Changes to a minibinder for the Ligilactobacillus ruminis tail assembly chaperone

The target was the tail assembly chaperone from Ligilactobacillus ruminis, or possibly one domain of it.

Target sequence: MELKINGHNVGLVFGMAFVRELNHLAGVATKEGINLGMALQTTIPSLLGADPVAIANVIYAATAHVKIGRPTQEDVDAYLESEVEDWDKLAEKLVAELEKSNVTKGPLQAMKAAAAENQN

Starting binder sequence: SSAARFNRRLRQMRKRALRYKEKGKYEFAYILIIHFVETSEGEDLERYKDEILDIAKEVFGDDDDDDDEDLERMLRRAERVVREIIAAKNQ

Computed backbone of the complex, before any changes:
Amino acid sequence: MELKINGHNVGLVFGMAFVRELNHLAGVATKEGINLGMALQTTIPSLLGADPVAIANVIYAATAHVKIGRPTQEDVDAYLESEVEDWDKLAEKLVAELEKSNVTKGPLQAMKAAAAENQN
Amino acid sequence: SSAARFNRRLRQMRKRALRYKEKGKYEFAYILIIHFVETSEGEDLERYKDEILDIAKEVFGDDDDDDDEDLERMLRRAERVVREIIAAKNQ
Repeated sequence: MELKINGHNVGLVFGMAFVRELNHLAGVATKEGINLGMALQTTIPSLLGADPVAIANVIYAATAHVKIGRPTQEDVDAYLESEVEDWDKLAEKLVAELEKSNVTKGPLQAMKAAAAENQN
Repeated sequence: SSAARFNRRLRQMRKRALRYKEKGKYEFAYILIIHFVETSEGEDLERYKDEILDIAKEVFGDDDDDDDEDLERMLRRAERVVREIIAAKNQ
């Protein structure tokens, strides 16, 4: 999946760098301030609802693999503000990428399995 | 108004849940509905409880004569969990 941000094509990669970056941006913290990670589990429900902040965090984290010329958070925010016509379609594309990735598909399947189970 | 903002969020949630249903992504529709309820105020949820349950019926209910046991189980669970969350928020 590629986006054109500031006139440059940027490939989105949903690998280990993505997960680490997402945990940095949106990780769950204890009262003592210890980051537990788990950002994927808390971000997916908001992404399914096409929440703009969740979309921005997912896109920005997916650029973490870029060594030279990585877009800033502000570049991603400006791209979304000016270029996105259909937030629902964008969210669906990002969810589809998470379903395909070897790193994110397992946790996503676990969330689906939990949704399918009778938890009393 | 607060009620108008909630009603807009509810209509958007319904639209998105039905899009996932059309794609056969019933678990995503379930996660979306539960997340909407979890992130909403108890007063709004109580006022619109029947509409929320009707959305679950639209998503997981079978409009034709064929029964689907898996969807029927998802519907019953969605209804139970929605009611449990609403009850907990209004204690």

Every structure and binding outcome here was computed, and none was measured.

The first round made the change I31V in the binder's second helix, and modeling suggested a loss of affinity relative to the starting design. I31 lay against target P45, L48 and A115. Valine kept P45 and L48 but traded A115 for M111, while binder R77 left target E117. Being a carbon shorter, valine probably filled this hydrophobic patch less well.

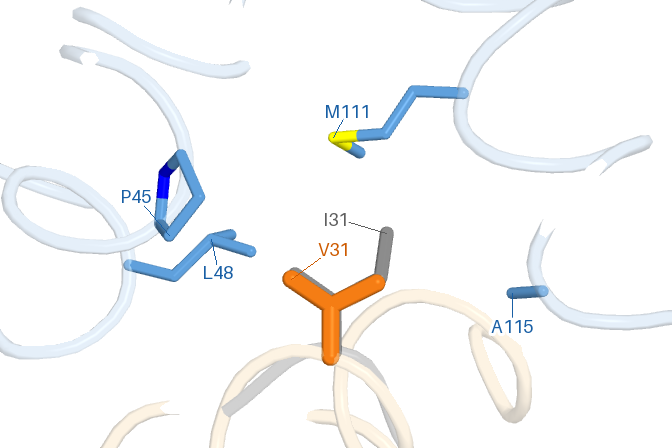
I31V beside target P45, L48, M111 and A115, with the old side chain gray, the new one orange and target residues blue. Each close-up shows one of several predicted models, with close polar atoms joined by dashes; some don't hold up in repeat predictions, and the text doesn't count them.

With I31T and L32F together, predicted affinity stood far below that of the starting design. Threonine made the same contacts as valine, but brought a hydroxyl into nonpolar surroundings. Next door, L32 had only grazed target L48 and G49, whereas phenylalanine leaned on both. The small polar residue, the bulky ring or both could have been responsible.

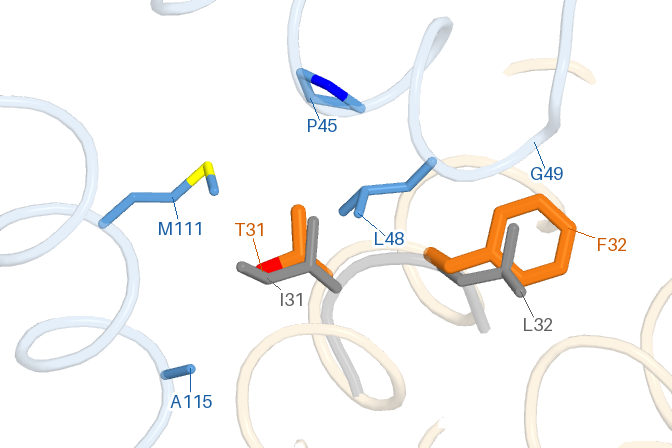
I31T and L32F near target P45, L48, G49, M111 and A115.

Pairing K23I with I31V was predicted to destabilize binding severely. Valine behaved as before, while in the first helix K23I removed a salt bridge to target E92, and binder R16 eased away from target D88. The drop exceeded that for I31V alone, so isoleucine at 23 probably added to the cost, though not necessarily through the missing bridge.

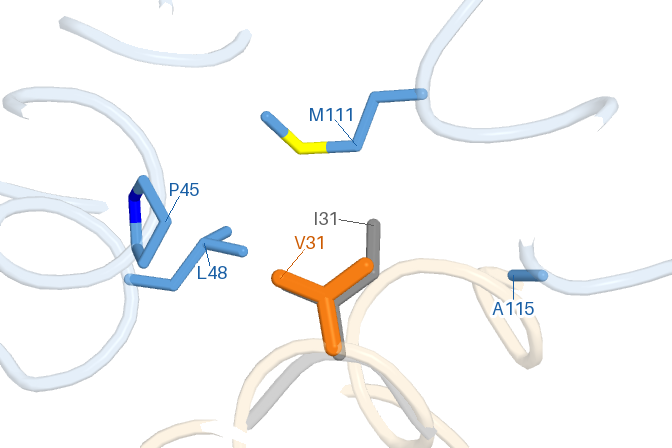
I31V with target P45, L48, M111 and A115.

With R77K, in the fourth helix, predicted affinity rose. Arginine had hydrogen-bonded to the backbone of target A114 and A115 and rested against A115 and E117. Lysine gave up that surface contact but extended the backbone bonding to E117. A target helix ends here, leaving carbonyls exposed, and lysine's compact charged tip may have fitted among them more neatly. This became the best design so far.

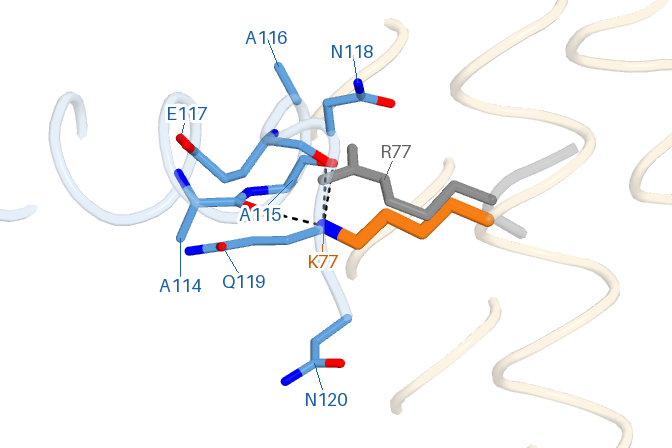
R77K alongside target residues A114 through N120.

The variant carrying E27R and the reversion K77R showed a large decrease in predicted affinity. E27, in the second helix, had lain against target K112 and A115. Arginine there contacted K112 and A116 and bonded to the K112 backbone, while R77 lacked lysine's bond to target A115. Undoing the previous gain presumably cost something, and placing a positive charge beside K112 may have cost more.

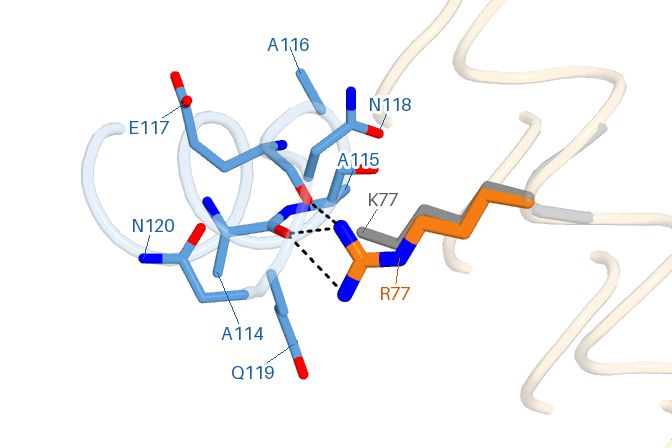
K77R alongside target residues A114 through N120.

The binder with K21A and E72K was expected to bind about as tightly as the best design so far. Neither position, in the first and fourth helices respectively, engaged the target consistently before or after, which probably explains the tolerance. The changes were not kept.

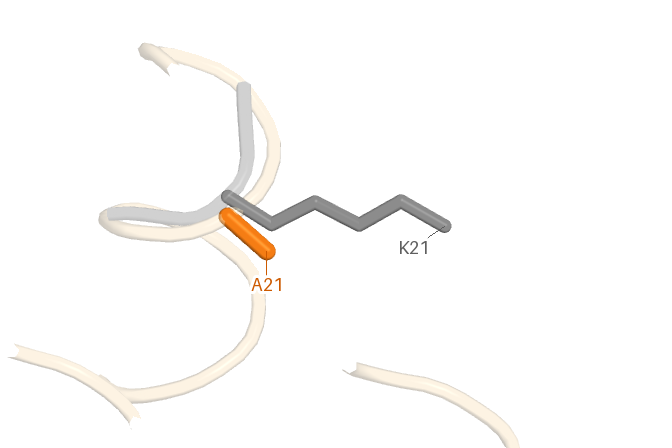
K21A, with no target residue close enough to be drawn.

Modeling suggested that the binder also retained its affinity after R80T, in the fourth helix. Arginine had no lasting partner, threonine just brushed target Q119, and binder R73 gained a hydrogen bond to target N118. These contacts with the target's tail apparently added little, and R80 stayed.

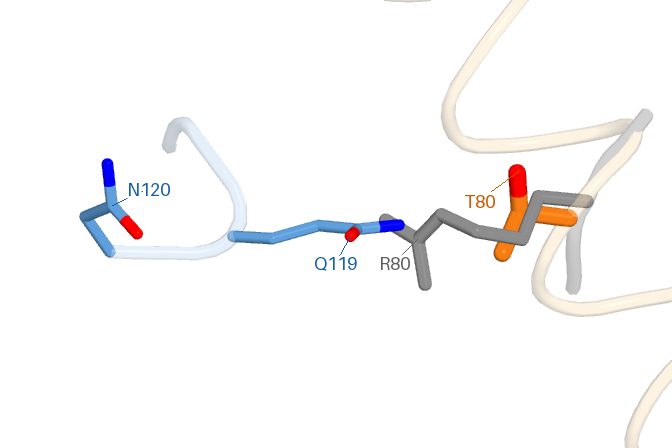
R80T near target Q119 and N120.

After H35L, in the second helix, predicted affinity stood well below that of the best design so far. Histidine had rested on target P45 and hydrogen-bonded to S46, and leucine kept only P45. Binder L32 moved onto target L48, but I31 lost target M111. Leucine has neither a polar group nor a flat ring to lay against proline, and this round could not tell which mattered.

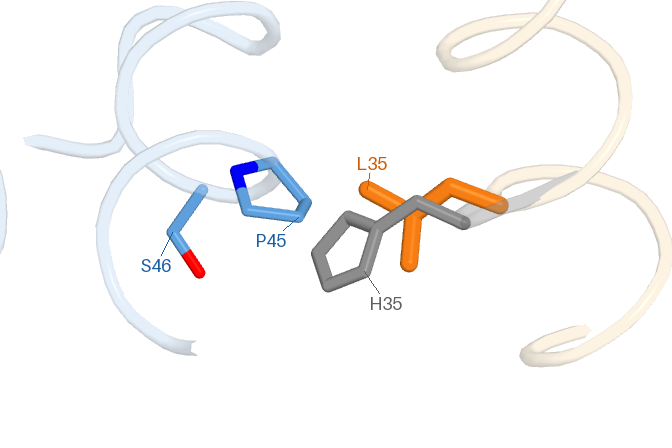
H35L next to target P45 and S46.

L32A with R73F was computed to be strongly destabilizing for binding. Alanine kept only a glancing contact with target L48, while phenylalanine reached target N118, which R73 had not steadily engaged. Binder I31 lost target M111, and H35 still touched target S46 but without its hydrogen bond. L32 may have been supporting these neighbors, although its effect could not be separated from that of R73F.

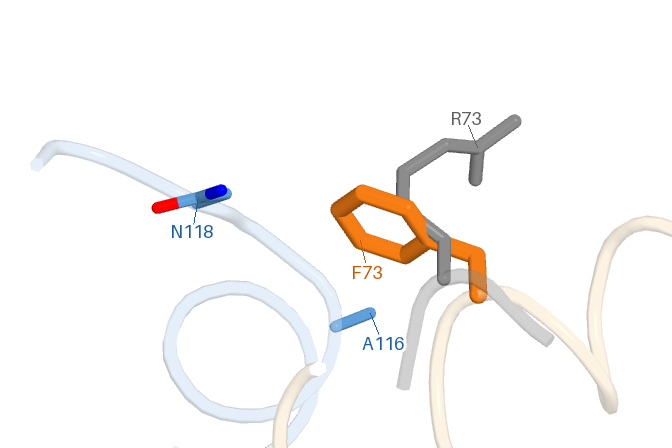
R73F near target A116 and N118.

With F28R and R80T, predicted affinity fell steeply, and the binder could no longer be placed reliably on the target. F28, in the second helix, had sat among target L48, V95, E99, L108 and K112. Since R80T alone had been neutral, the likely cause was forcing a charged arginine into this largely hydrophobic pocket.

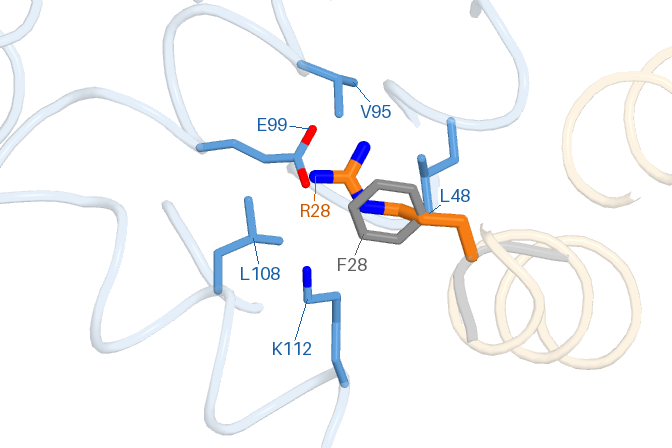
F28R, with the variant laid onto the earlier design's pose, among target L48, V95, E99, L108 and K112.

The K23N variant maintained its predicted affinity and was not carried forward. Asparagine lost the salt bridge to target E92 and found no replacement, so the bridge seemed dispensable. The extra penalty seen earlier with K23I may therefore have come from isoleucine itself, or from its pairing with I31V.

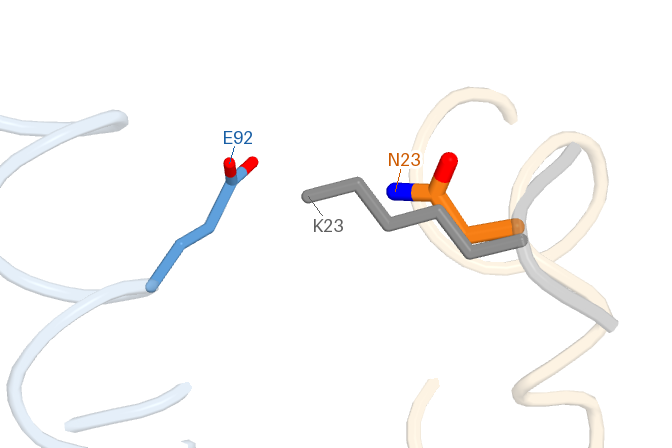
K23N near target E92.

The binder with Y30M, in the second helix, was likewise expected to bind as well as the best design so far. Methionine covered target A115 as tyrosine had, though binder E27 slipped off that residue. A nonpolar contact seemed sufficient here, with or without a ring. Y30 was retained.

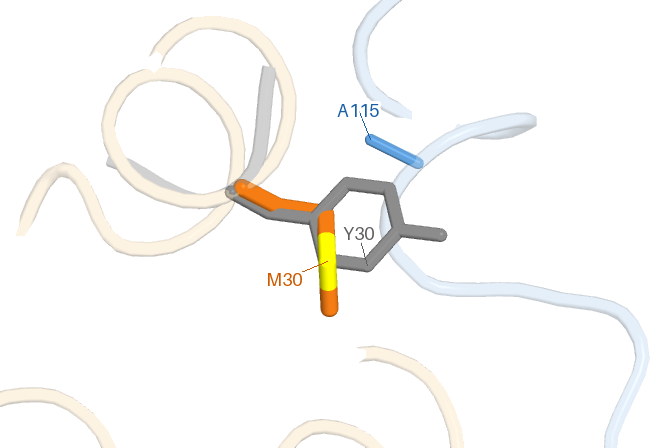
Y30M against target A115.

After R19Y and K25E, modeling suggested a gain in affinity. R19, in the first helix, had formed salt bridges with target D88 and E92, whereas tyrosine lay against E92. In the following loop, K25 had paired with target E99. Glutamate paired with target K112 instead, despite sitting near the like charge of E99.

The first helix also rearranged its contacts. Binder Q12 took over from R16 in bonding to the target G49 backbone and also bonded to D88, R16 settled against target E92, and K23 let go of it. Neither change could be credited alone, and both were carried forward in the best design so far.

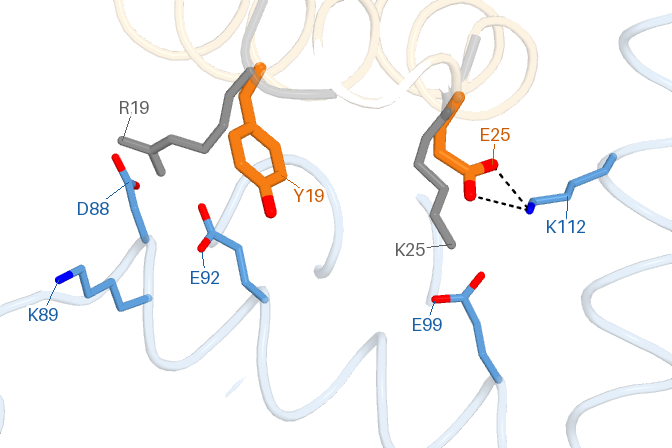
R19Y and K25E with target D88, K89, E92, E99 and K112.

With K15R and the reversion Y19R, predicted affinity stood level with that of the best design so far, which was kept. Arginine at 15, in the first helix, preserved lysine's salt bridge to target D88, and R19 regained its bridge to target E92. Binder R16 and Y20 bonded to the target L48 backbone, while Q12 lost target D88. Tyrosine at 19 thus appeared replaceable in this setting, hinting that E25 had contributed to the previous gain.

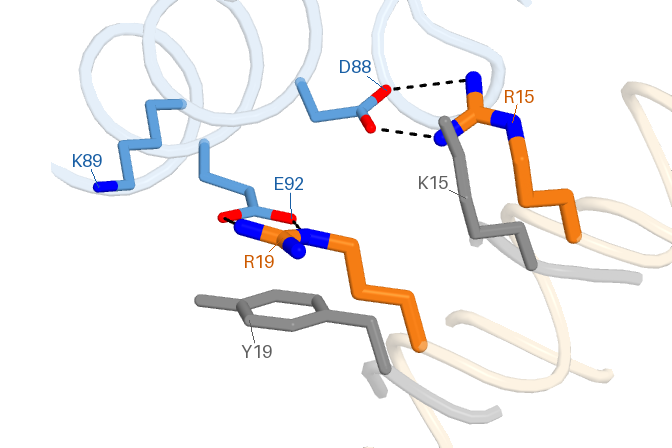
Y19R and K15R facing target D88, K89 and E92.

K15R combined with E46K was predicted to destabilize binding. Binder position 46, in the third helix, stayed clear of the target with either charge. R15 still bridged to target D88, but again Q12 lost its bond to that residue, and R16 shifted from target E92 toward the L48 backbone. That rearrangement may have been costly, though an indirect effect of E46K remained possible.

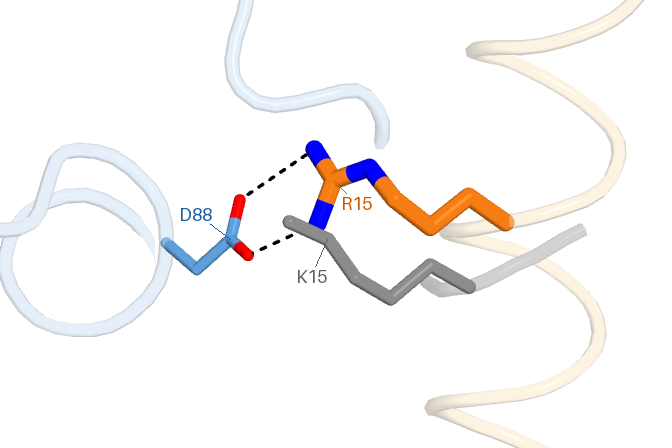
K15R beside target D88.

With A56V and M74L, predicted affinity stayed where it was. Position 56, in the third helix, did not engage the target, and leucine at 74, in the fourth, skimmed target A115 just as methionine had. These conservative changes left the interface much the same, and neither was adopted.

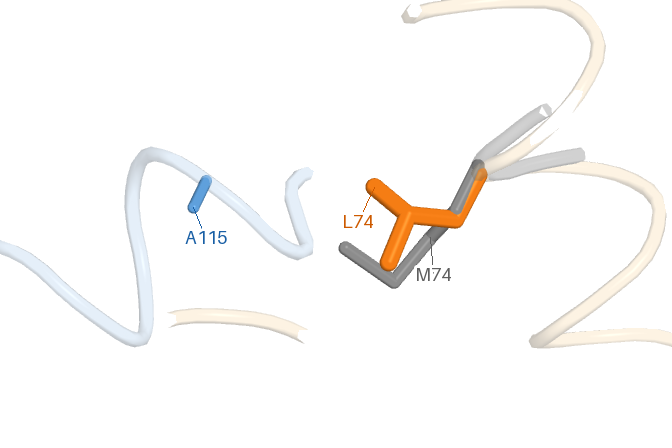
M74L near target A115.

The variant with F28L and D67G also maintained its predicted affinity, and was set aside. Leucine held target L48 and K112 but no longer reached V95, E99 or L108, and binder R73 lost its contact with target N118. Position 67 lay in a loop without a target partner. The pocket apparently accepted partial filling, provided the occupant was hydrophobic.

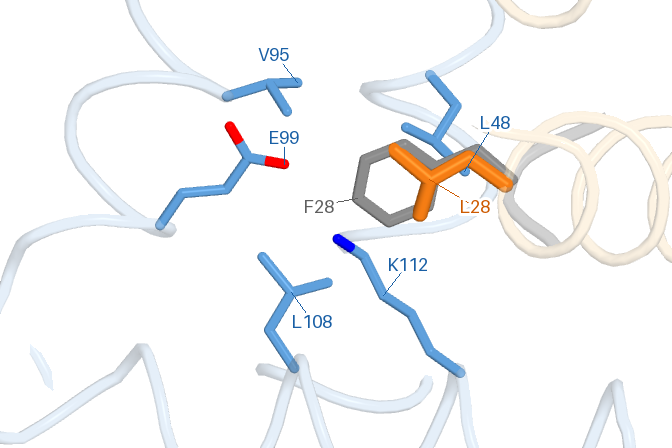
F28L among target L48, V95, E99, L108 and K112.

The binder with F28W and H35F was expected to match the best design so far, and did not replace it. Tryptophan kept target L48, L108 and K112, exchanged V95 for I44, and hydrogen-bonded to E99. Phenylalanine at 35 lay against target P45 and S46 without histidine's hydrogen bond. Set beside H35L, this suggested that the ring mattered more than the bond, unless tryptophan was masking a loss.

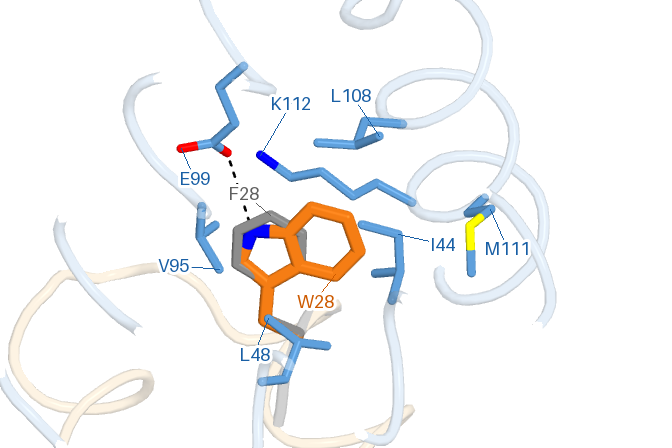
F28W among target I44, L48, V95, E99, L108, M111 and K112.

Modeling suggested that K15R on its own cost the binder affinity. The salt bridge to target D88 survived, but Q12 lost its bond to D88, and R16 lost both its close contact and its salt bridge with target E92. New bonds from binder R16 and Y20 to the target L48 backbone apparently did not compensate. The larger arginine probably disturbed its neighbors, which could also explain the result with E46K, while restoring R19 may have offset the loss in the earlier, neutral pairing.

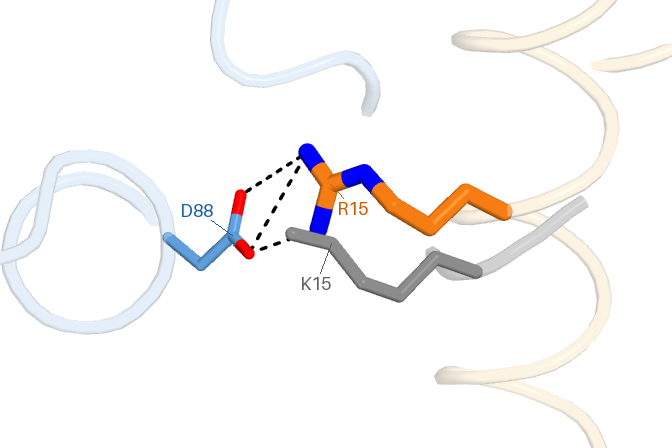
K15R facing target D88.

The best design overall therefore carried R19Y, K25E and R77K. It was predicted to bind better than the starting design, with a confidently modeled interface.

Final binder sequence: SSAARFNRRLRQMRKRALYYKEKGEYEFAYILIIHFVETSEGEDLERYKDEILDIAKEVFGDDDDDDDEDLERMLRKAERVVREIIAAKNQ

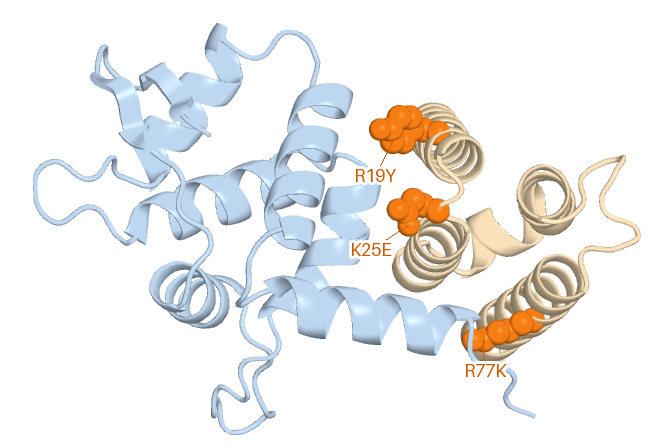
The whole final complex, with the target pale blue, the binder pale orange and the side chains that differ from the start as orange spheres.

For this target, the predictions favor a hydrophobic center supplied by the binder's second helix. Position 28 needs a nonpolar side chain for the pocket around target L48, V95 and L108: phenylalanine served, and leucine and tryptophan were tolerated in paired changes. Position 31 favors isoleucine against target P45, L48, M111 and A115, and position 35 appears to favor a flat ring over P45. Tyrosine or methionine at 30 can cover target A115. Leucine is the safest choice at 32, since both replacements occurred in variants with much lower predicted affinity.

Around that center, the predictions favor precisely placed polar groups. Lysine at 77 suits the target backbone at A114, A115 and E117. Binder Q12, K15 and R16 serve the acidic patch of target D88 and E92, with tyrosine or perhaps arginine at 19. Glutamates at 25 and 27 suit the neighborhood of target K112, although neither was tested alone. The models argue against arginine at 28, smaller residues at 31, leucine at 35, arginine in place of lysine at 77 or on its own at 15, and probably arginine at 27 and isoleucine at 23. Keeping a charge or adding a contact did not by itself ensure better predicted binding.